# Antibody variants against a glycerol dehydratase reactivase subunit

The target is a glycerol dehydratase reactivase beta/small subunit family protein from Vallitalea: MEHRRPEIHVCYSRQNKEYVKDILAGIEEEGLFSYSYETKDCDAITSAYEASESSLLGVGISVVNSHIVLHVSNLKVGEPLLKIDIADRSSFRVFGNNAARYVKGMPFKL

The starting design is an antibody Fv: VH: QITLKESGPTLVKPTQTLTLTCTVSGFSLTDYLVHWIRQPPGKALEWLGVIYIYGLESYNAAFMSRLTITKDNSKNQVVLTMNNMDPVDTATYYCARNTRGDGNLDYWGQGTLVTVSS VL: DIQMTQSPSSLSASVGDRVTITCKASQDIYYYLAWYQQKPGKAPKLLIYDTSNRYTGVPDRFSGSGYGTDFTFTISSLQPEDIATYFCQQSDDFSLTFGQGTKLEIK

Predicted structure:
């Protein structure tokens, strides 16, 4: 689906839908909009890159299988900006914060 | 023509490390995911893990402490390493592929029987 | 993990018979279900993907249906070359899981 307003795009595999809300909340805390959609793509790095290309902000997140990946459209596909394991549930909100902070040019939270 | 072929030792002693190589032809590891699956004699197929296009990995939780999957795109090889082998690990080991758009394994290797015994 | 349960575990039928095999998932997998054929000593071959789509080169006598948790695989008119074990596989959760198999024999 094509989306035309400035949003961070967040794609997720169907079984991961429950995990998306914390990431979206993290983006919202930083004052940016997000758009989420389900994907059949099995590869977290590739799908995050494609999400970044469809985003007017040039920033995409994938929540695919066992990985969460932050990517940006001006990076090489194989070199995403950040990645964490889906088991790291406590990191999801900060991951969303950091996606938005990248857009705003602010330092990442630790 | 699309092929996958498993190679490595057919006999391993308990506690040893198994290393199997899947050599692929007719497609690129930059376009497809490769899985390792095993089948103990007379039993169901058992998924072991997958290596993704850019090198992320996922493993079956039952085996993840003992498994490593790596690949070398330029050599067309995907390597399974399984530590601390036990006789219950005796099985035919397969590699198989899918595209990143689905989870359907359209091409499989012929499989290699690995026997674990003293 | 999503458990896949097939029934029956074995089946004997005559050439020309309609054969039905079922597969039940322990949770909703939508339509992300595939069927494979495995002959003795050989690797599985993909027959049906996404519940009902035949893979390239698969004869029309093979079909699938279902949604959610209950799935059916059908051979409309059994042929001698259809002797094999048949497996379902889910891919909704990418820790892939397989049914235990149904061994099909000709009477």
């Amino acid at each position: 689906m094509e989306h035309r307003r400035p949003e961070i795009h967040v794609c997720y595999s169907r079984q991961n839908k429950e995990y998306v809300k914390d990431i979206l909340a993290g983006i919202e805390e930083e004052g940016l909009f997000s758009y989420s959609y389900e994907t059949k793509d099995c590869d977290a790095i590739t799908s995050a890159y494609e999400a970044s290309e469809s985003s007017l902000l040039g920033v995409g997140i994938s929540v695919v299988n066992s990985h969460i990946v932050l990517h940006v459209s001006n990076l090489k596909v194989g070199e995403p900006l950040l990645k964490i394991d889906i088991a790291d549930r406590s990191s999801f909100r900060v991951f969303g914060n950091n996606a938005a902070r990248y857009v705003k040019g602010m330092p990442f939270k630790l | 023509q699309i092929t996958l072929k498993e190679s490595g030792p057919t006999l391993v002693k308990p506690t040893q490390t198994l290393t199997l190589t899947c050599t692929v032809s007719g497609f690129s590891l930059t376009d497809y995911l490769v899985h390792w699956i095993r089948q103990p004699p007379g039993k169901a197929l058992e998924w072991l893990g997958v290596i993704y296009i850019y090198g992320l990995e996922s493993y079956n939780a039952a085996f993840m402490s003992r498994l490593t999957i790596t690949k070398d795109n330029s050599k067309n090889q995907v390597v399974l390493t399984m530590n601390n082998m036990d006789p219950v690990d005796t099985a035919t080991y397969y590699c198989a592929r899918n595209t990143r758009g689905d989870g359907n394994l359209d091409y499989w290797g012929q499989g290699t029987l690995v026997t674990v015994s003293s | 993990d999503i458990q896949m349960t097939q029934s029956p575990s074995s089946l004997s039928a005559s050439v020309g018979d309609r054969v039905t095999i079922t597969c039940k998932a322990s949770q909703d997998i939508y339509y992300y279900l595939a069927w494979y054929q495995q002959k003795p000593g050989k690797a599985p071959k993909l027959l049906i993907y996404d519940t009902s789509n035949r893979y390239t080169g698969v004869p029309d006598r093979f079909s699938g249906s279902g949604y959610g948790t209950d799935f059916t695989f059908t051979i409309s008119s059994l042929q001698p070359e259809d002797i094999a074990t048949y497996f379902c596989q889910q891919s909704d959760d990418f820790s892939l899981t397989f049914g235990q198999g149904t061994k099909l024999e000709i009477k």

The site centres on the target loop from Lys40 to Asp43 and the helix carrying Ile45, Thr46 and Glu50. Around them lie helical Arg14, loop residues Asn65 and Ser66, and strand residues His67 and Lys83.

H: and L: mark the antibody's heavy and light chains, and unprefixed residues are the target's. Numbering is sequential along each chain. All structures are computed, and each outcome reflects how a model rates the variant's interface, with nothing measured. Each variant is built on and compared with the current lead, initially the starting design.

## H:glutamate 57 to threonine, H:glycine 101 to aspartate

H:Glu57 hydrogen-bonds to His67 through its backbone, and H:Gly101 grazes Lys40 and Asp41. What do threonine and aspartate do here?

Computed binding goes down sharply. The model cannot place the antibody reliably, and this pairing cannot show which edit is responsible.

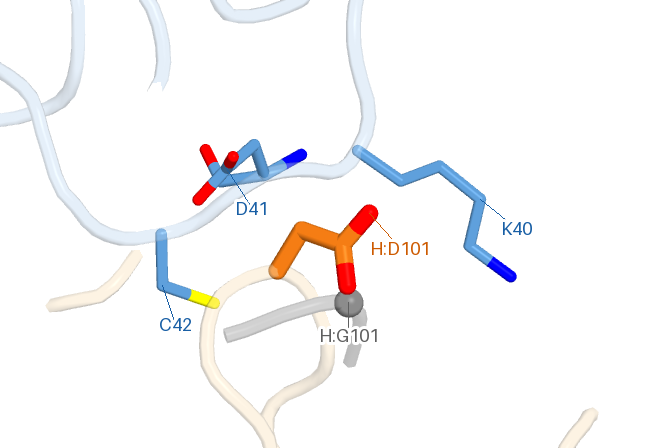
H:glycine 101 to aspartate is overlaid on the earlier pose, with the old residue gray, the new orange, and target Lys40, Asp41 and Cys42 blue. Dashes in these pictures mark polar contacts in a single prediction; the text goes by what most predictions agree on, which may be fewer bonds.

## H:arginine 100 to leucine, L:tyrosine 32 to aspartate

H:Arg100 forms salt bridges with Asp41 and Glu50, while L:Tyr32 rests against Lys40. How do leucine and aspartate compare?

They bring a large predicted loss, with no dependable pose. Leucine cannot pair with the two carboxylates, a plausible cost, though the light-chain edit may contribute.

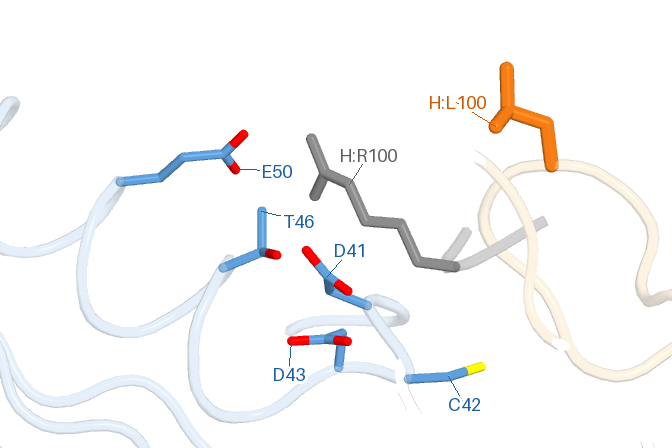
H:arginine 100 to leucine is overlaid on the earlier pose beside Asp41 and Glu50.

## H:tyrosine 54 to lysine, H:glutamate 57 to threonine

H:Tyr54 lies against Ile45, Val77 and Gly78, and the H:Glu57 backbone bonds to His67. What follows from lysine and threonine?

The predicted effect is strongly negative, and placement is uncertain. Lysine seems ill suited to that nonpolar patch, but its effect is entangled with threonine's.

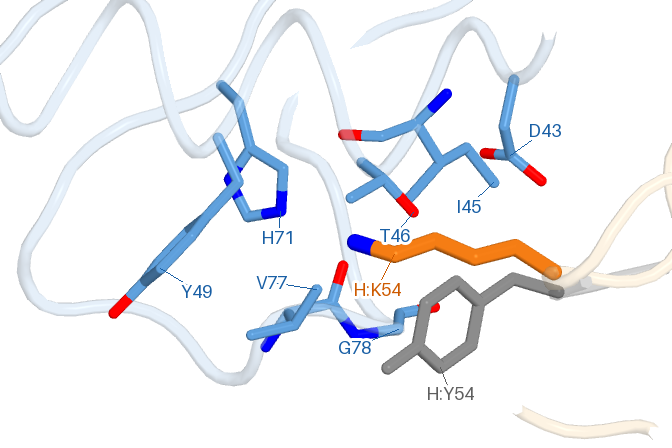
H:tyrosine 54 to lysine is superimposed on the earlier pose near Ile45, Val77 and Gly78.

## H:glutamate 57 to threonine

H:Glu57 meets His67 through its backbone. What happens when threonine is the only edit?

The variant scores far below the current lead and has no reliable pose. This edit could therefore account for both earlier losses involving it. The contacts do not explain why, though a beta-branched side chain might disturb the loop's shape.

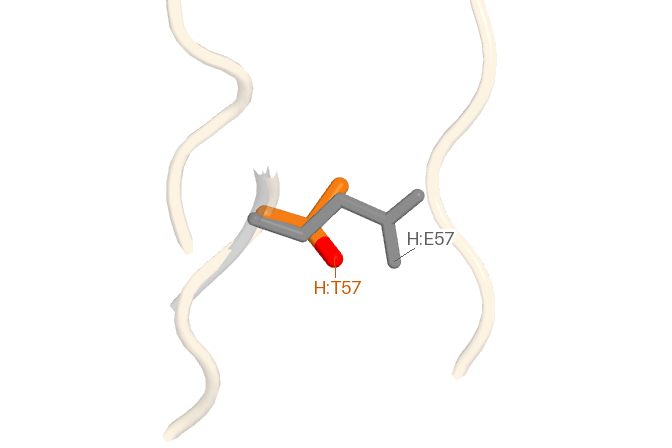
H:glutamate 57 to threonine is overlaid on the earlier pose, with no target residue near enough to draw.

## H:leucine 56 to asparagine, L:tyrosine 30 to aspartate

H:Leu56 sits among Ile45, His67 and Lys83, and L:Tyr30 leans on Arg14. How do asparagine and aspartate fare?

The pair is predicted to be very damaging, leaving the binding geometry unresolved. Both edits remove nonpolar surface, which may matter more than any attraction between aspartate and Arg14.

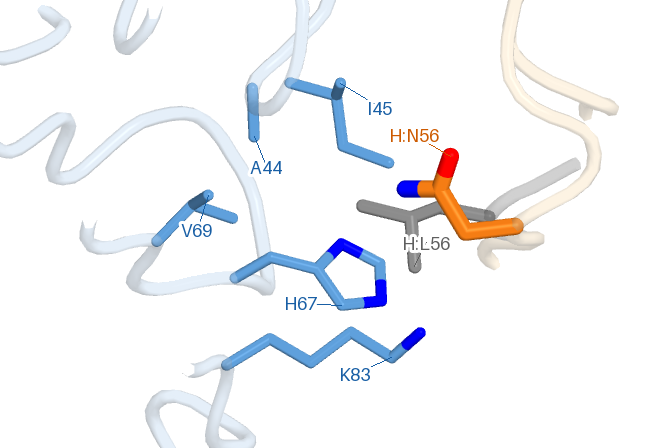
H:leucine 56 to asparagine is laid onto the earlier pose among Ile45, His67 and Lys83.

## L:isoleucine 29 to glutamate, L:tyrosine 32 to aspartate

L:Ile29 brushes Arg14, and L:Tyr32 lies along Lys40. What comes of putting glutamate and aspartate near these basic residues?

Computed binding falls steeply, and no trustworthy pose emerges. Opposite charge is apparently not enough, perhaps because isoleucine supports its own loop or the ring's packing is needed.

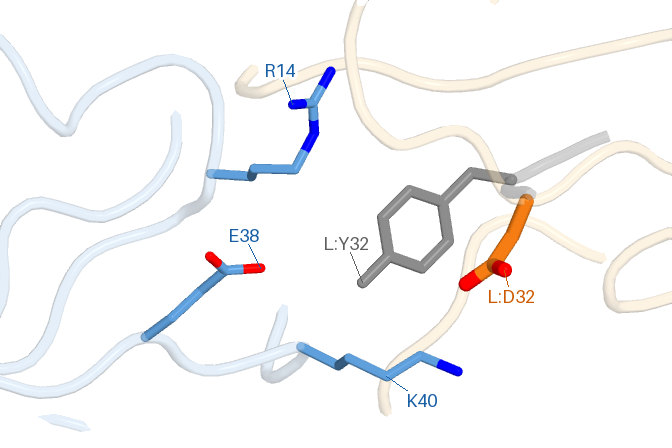
L:tyrosine 32 to aspartate is overlaid on the earlier pose near Arg14, Glu38 and Lys40.

## H:tyrosine 54 to leucine, H:arginine 100 to lysine

H:Tyr54 covers Ile45, Val77 and Gly78, while H:Arg100 pairs with Asp41 and Glu50. What do leucine and lysine change?

The result is a large predicted loss with no settled pose. Leucine lacks the flat ring and lysine the forked guanidinium group, so shape may matter at either position.

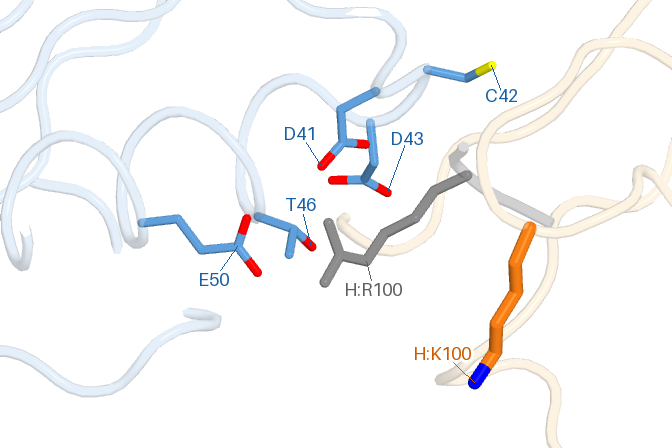
H:arginine 100 to lysine is superimposed on the earlier pose beside Asp41, Thr46 and Glu50.

## H:tyrosine 54 to leucine, L:phenylalanine 94 to glycine

H:Tyr54 contacts the Ile45 patch, and L:Phe94 meets Cys42 and Asn65. How does a variant with leucine and glycine rank?

It scores far below the current lead and cannot be positioned with confidence. Lost aromatic packing is a likely cause, although neither ring is tested separately.

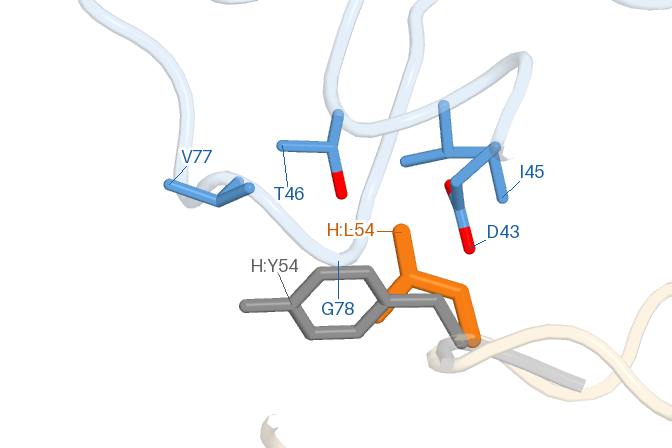
H:tyrosine 54 to leucine is laid onto the earlier pose near Ile45, Val77 and Gly78.

## H:isoleucine 53 to leucine, H:leucine 56 to tryptophan

The H:Ile53 backbone bonds to Asp43, and H:Leu56 touches Ile45, His67 and Lys83. What is the effect of leucine and tryptophan?

The pair is predicted to be advantageous, and this variant becomes the current lead. H:Leu53 keeps the backbone bond and adds packing against Asp43. H:Trp56 leaves Ile45 but keeps its other neighbours and hydrogen-bonds to His67. Meanwhile H:Tyr52 reaches His67, and H:Arg100 stops resting on Asp43. Either edit's new contacts could underlie the gain.

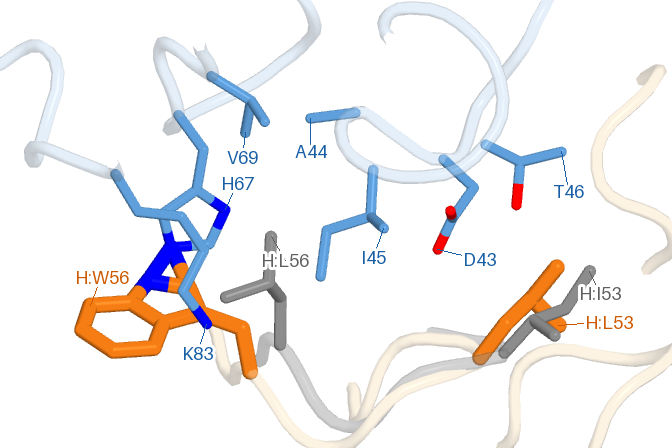
H:isoleucine 53 to leucine and H:leucine 56 to tryptophan appear with Asp43, Ile45, His67 and Lys83.

## H:tyrosine 52 to aspartate, H:tryptophan 56 to leucine

H:Tyr52 lies against Asp43 and His67, while H:Trp56 bonds to His67 and touches Lys83. Where do aspartate and leucine take the design?

Computed binding goes up greatly, and both edits pass into the current lead. H:Leu56 regains Ile45, and H:Asp52 sits against Asp43 despite their like charges. H:Ser58 adds a hydrogen bond to the Ser66 backbone, L:Gln27 adds one to Gln15, and L:Asp28 forms a salt bridge with Arg14.

Neighbouring acids normally repel, so that contact does not explain the gain. Removing two bulky rings may let the whole antibody settle better.

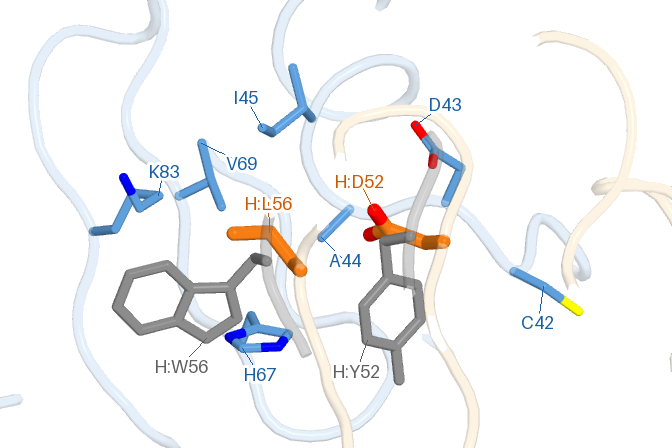
H:tyrosine 52 to aspartate and H:tryptophan 56 to leucine are shown with Asp43, Ile45 and His67.

## H:arginine 100 to asparagine, H:aspartate 102 to glutamate

H:Arg100 bridges Asp41 and Glu50, touches Thr46 and bonds backbone to backbone with Cys42. H:Asp102 skims Lys40 and Cys42. What do asparagine and glutamate bring?

The predicted effect is strongly negative. H:Asn100 only grazes Asp41, Cys42 and Asp43. H:Glu102 gains a salt bridge with Lys40, which apparently cannot replace the arginine's network.

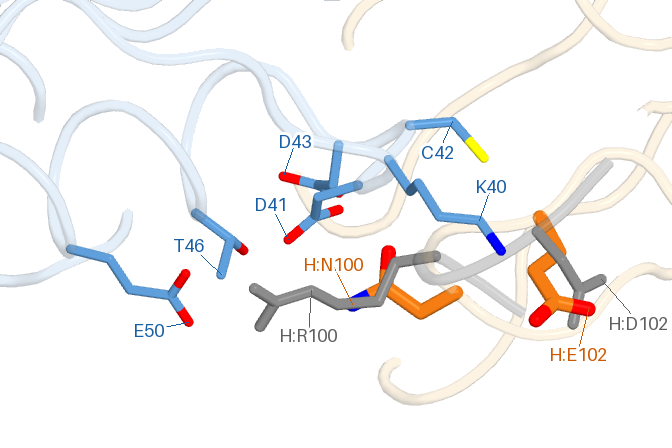
H:arginine 100 to asparagine and H:aspartate 102 to glutamate appear beside Lys40, Asp41 and Glu50.

## H:leucine 33 to serine

H:Leu33 presses against Cys42. How does serine compare?

It is predicted to be highly damaging. H:Ser33 makes no lasting target contact, H:Leu53 loses its bond to Asp43, and H:Arg100 loses its packing and salt bridge with Asp41. Leucine's nonpolar bulk probably keeps this target loop aligned with several partners.

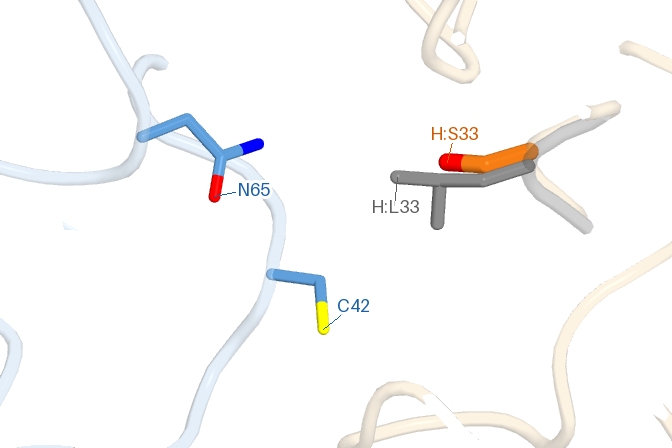
H:leucine 33 to serine is shown with Cys42 and Asn65.

## H:glycine 101 to aspartate, L:isoleucine 29 to glutamate

H:Gly101 lightly contacts Lys40, as L:Ile29 does Arg14. What happens when both become acidic?

A large predicted loss follows. H:Asp101 brushes Lys40 and Asp41, while L:Glu29 finds no stable partner. L:Tyr31 gains contact with Arg14, but L:Asp28 loses its hydrogen bond and salt bridge there, and L:Gln27 its bond to Gln15. This pattern suggests that glutamate disturbs the light-chain loop.

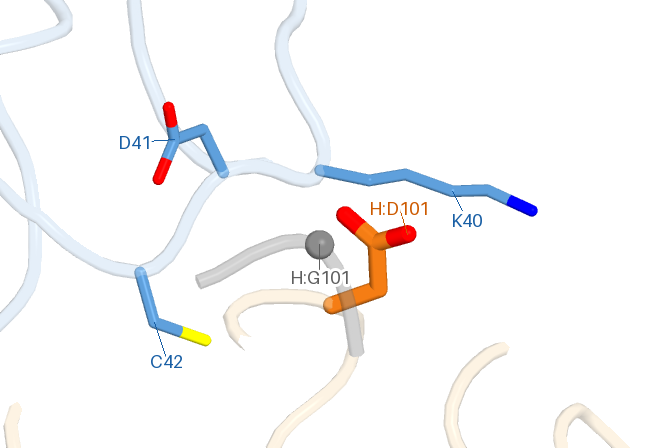
H:glycine 101 to aspartate appears near Lys40, Asp41 and Cys42.

## H:serine 58 to asparagine, L:phenylalanine 94 to glutamate

H:Ser58 hydrogen-bonds to Ser66, and L:Phe94 now rests on Asn65, Ser66 and Ile86. How do asparagine and glutamate perform?

Computed binding drops heavily, with no credible pose. The longer asparagine may misalign the hydrogen bonds, or glutamate may be a poor substitute for the ring beside Ile86.

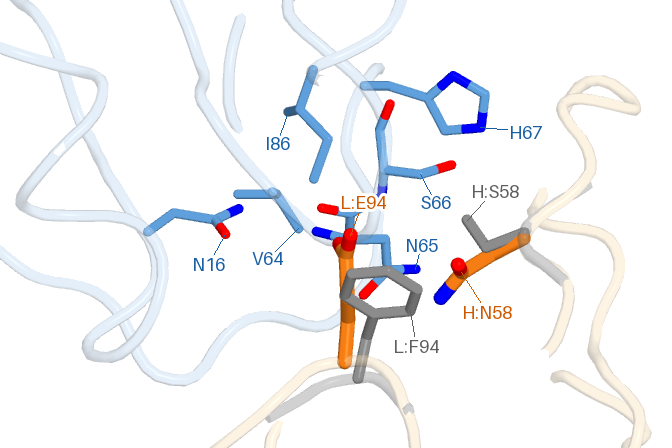
H:serine 58 to asparagine and L:phenylalanine 94 to glutamate are overlaid on the earlier pose near Asn65, Ser66 and Ile86.

## H:serine 58 to threonine, L:tyrosine 32 to phenylalanine

H:Ser58 bonds to Ser66, and L:Tyr32 flanks Lys40. What results from adding a methyl group to the first and removing the hydroxyl from the second?

The variant scores far below the current lead, and its placement is unreliable. Crowding near Ser66 or a need for the tyrosine hydroxyl could be responsible, but the contacts cannot settle it.

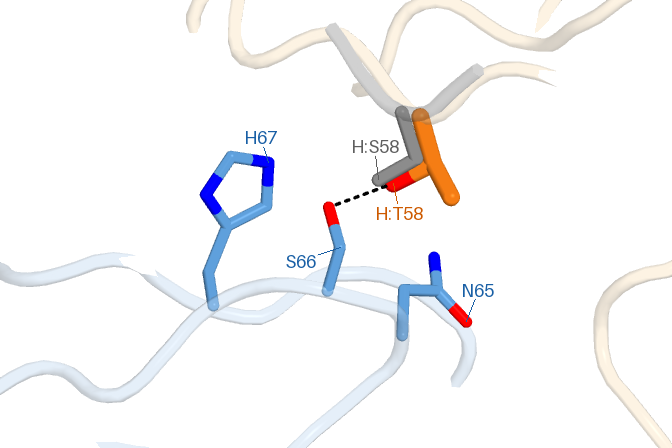
H:serine 58 to threonine is shown beside Asn65, Ser66 and His67.

## H:leucine 33 to tryptophan

H:Leu33 contacts Cys42. What does tryptophan do in its place?

The predicted effect is negative, though milder than with serine. H:Trp33 reaches Cys42, Asp43 and Asn65, and contacts appear elsewhere, including a backbone bond from L:Ser91 to Lys40. However, H:Leu53 loses its hold on Asp43, and H:Tyr54 trades Val77 for Asp43. The large ring seems to displace its neighbours.

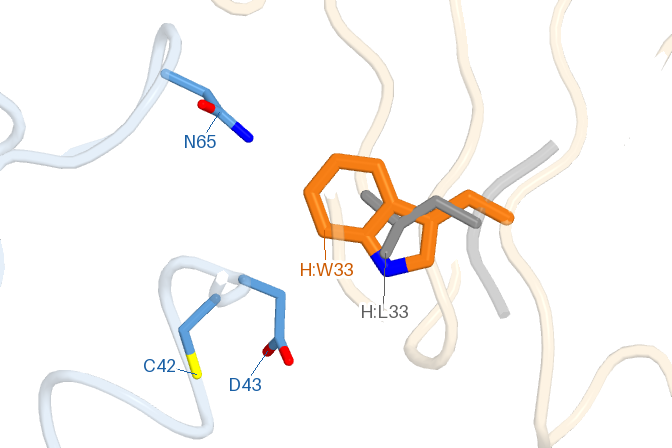
H:leucine 33 to tryptophan appears with Cys42, Asp43 and Asn65.

## H:threonine 99 to isoleucine, L:serine 91 to tryptophan

H:Thr99 just reaches Cys42, and L:Ser91 has no consistent target contact. What follows from isoleucine and tryptophan?

They are predicted to be severely damaging, and the model finds no convincing pose. The old contacts offer little explanation, though added bulk might distort the antibody's loops.

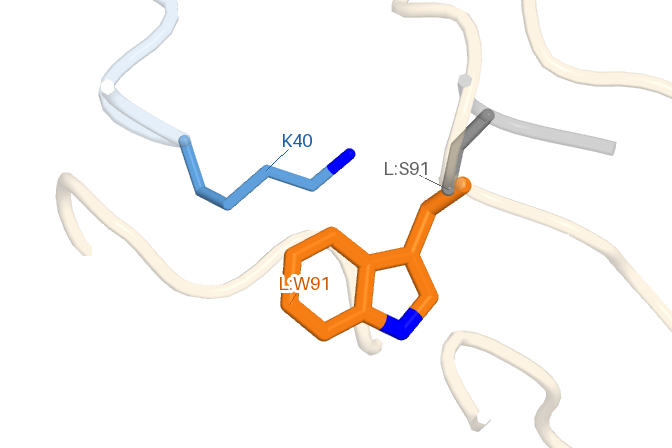
L:serine 91 to tryptophan is shown near Lys40.

## H:glycine 101 to aspartate

H:Gly101 grazes Lys40. What does aspartate do on its own?

It gives a predicted gain and joins the current lead. H:Asp101 still only skims Lys40, so direct contact does not explain the result, although longer-range attraction might. The earlier losses involving this edit probably stem from its partners, H:Thr57 and L:Glu29.

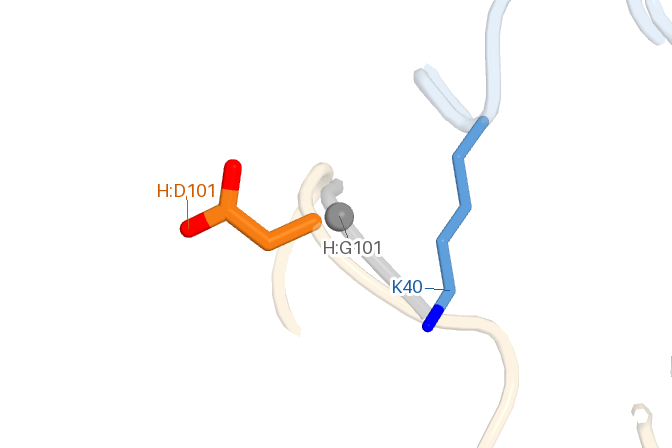
H:glycine 101 to aspartate appears beside Lys40.

## The final design

The best design scores far above the start and has a confidently predicted interface. It carries H:tyrosine 52 to aspartate, H:isoleucine 53 to leucine and H:glycine 101 to aspartate.

Its sequence is: VH: QITLKESGPTLVKPTQTLTLTCTVSGFSLTDYLVHWIRQPPGKALEWLGVIDLYGLESYNAAFMSRLTITKDNSKNQVVLTMNNMDPVDTATYYCARNTRDDGNLDYWGQGTLVTVSS VL: DIQMTQSPSSLSASVGDRVTITCKASQDIYYYLAWYQQKPGKAPKLLIYDTSNRYTGVPDRFSGSGYGTDFTFTISSLQPEDIATYFCQQSDDFSLTFGQGTKLEIK

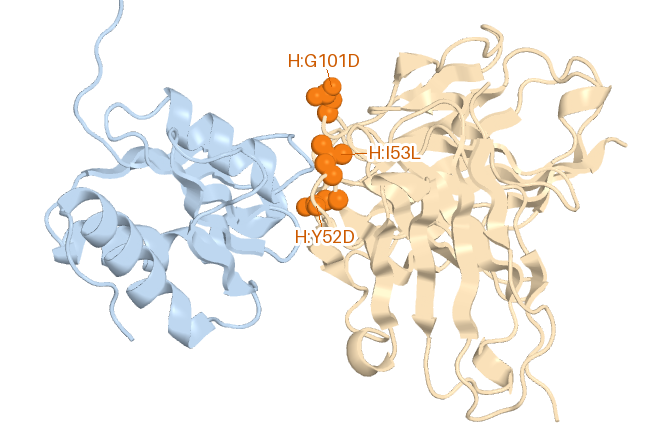
The final complex shows the target in pale blue and the binder in pale orange, with side chains that differ from the start as orange spheres.

## What this target wants from a binder

At the central loop, the predictions favor a medium-sized nonpolar residue, H:Leu33, against Cys42, and an acid, H:Asp101, near Lys40. They also favor H:Glu57 over threonine. Single edits support these three choices.

The remaining preferences rest on paired edits and are less certain. H:Arg100 spans Asp41 and Glu50, while compact H:Asp52 and H:Leu53 fit beside Asp43. Aromatic H:Tyr54 and aliphatic H:Leu56 cover Ile45, and H:Ser58 offers Ser66 a small hydrogen-bonding partner. In the light chain, the rings of L:Tyr30, L:Tyr32 and L:Phe94 supply packing, while acidic L:Asp28 and L:Asp92 hold Arg14.

The predictions argue against trading these rings or L:Ile29 for charged residues, making H:Leu33 much smaller or larger, and assuming that a chemically similar substitute will be tolerated.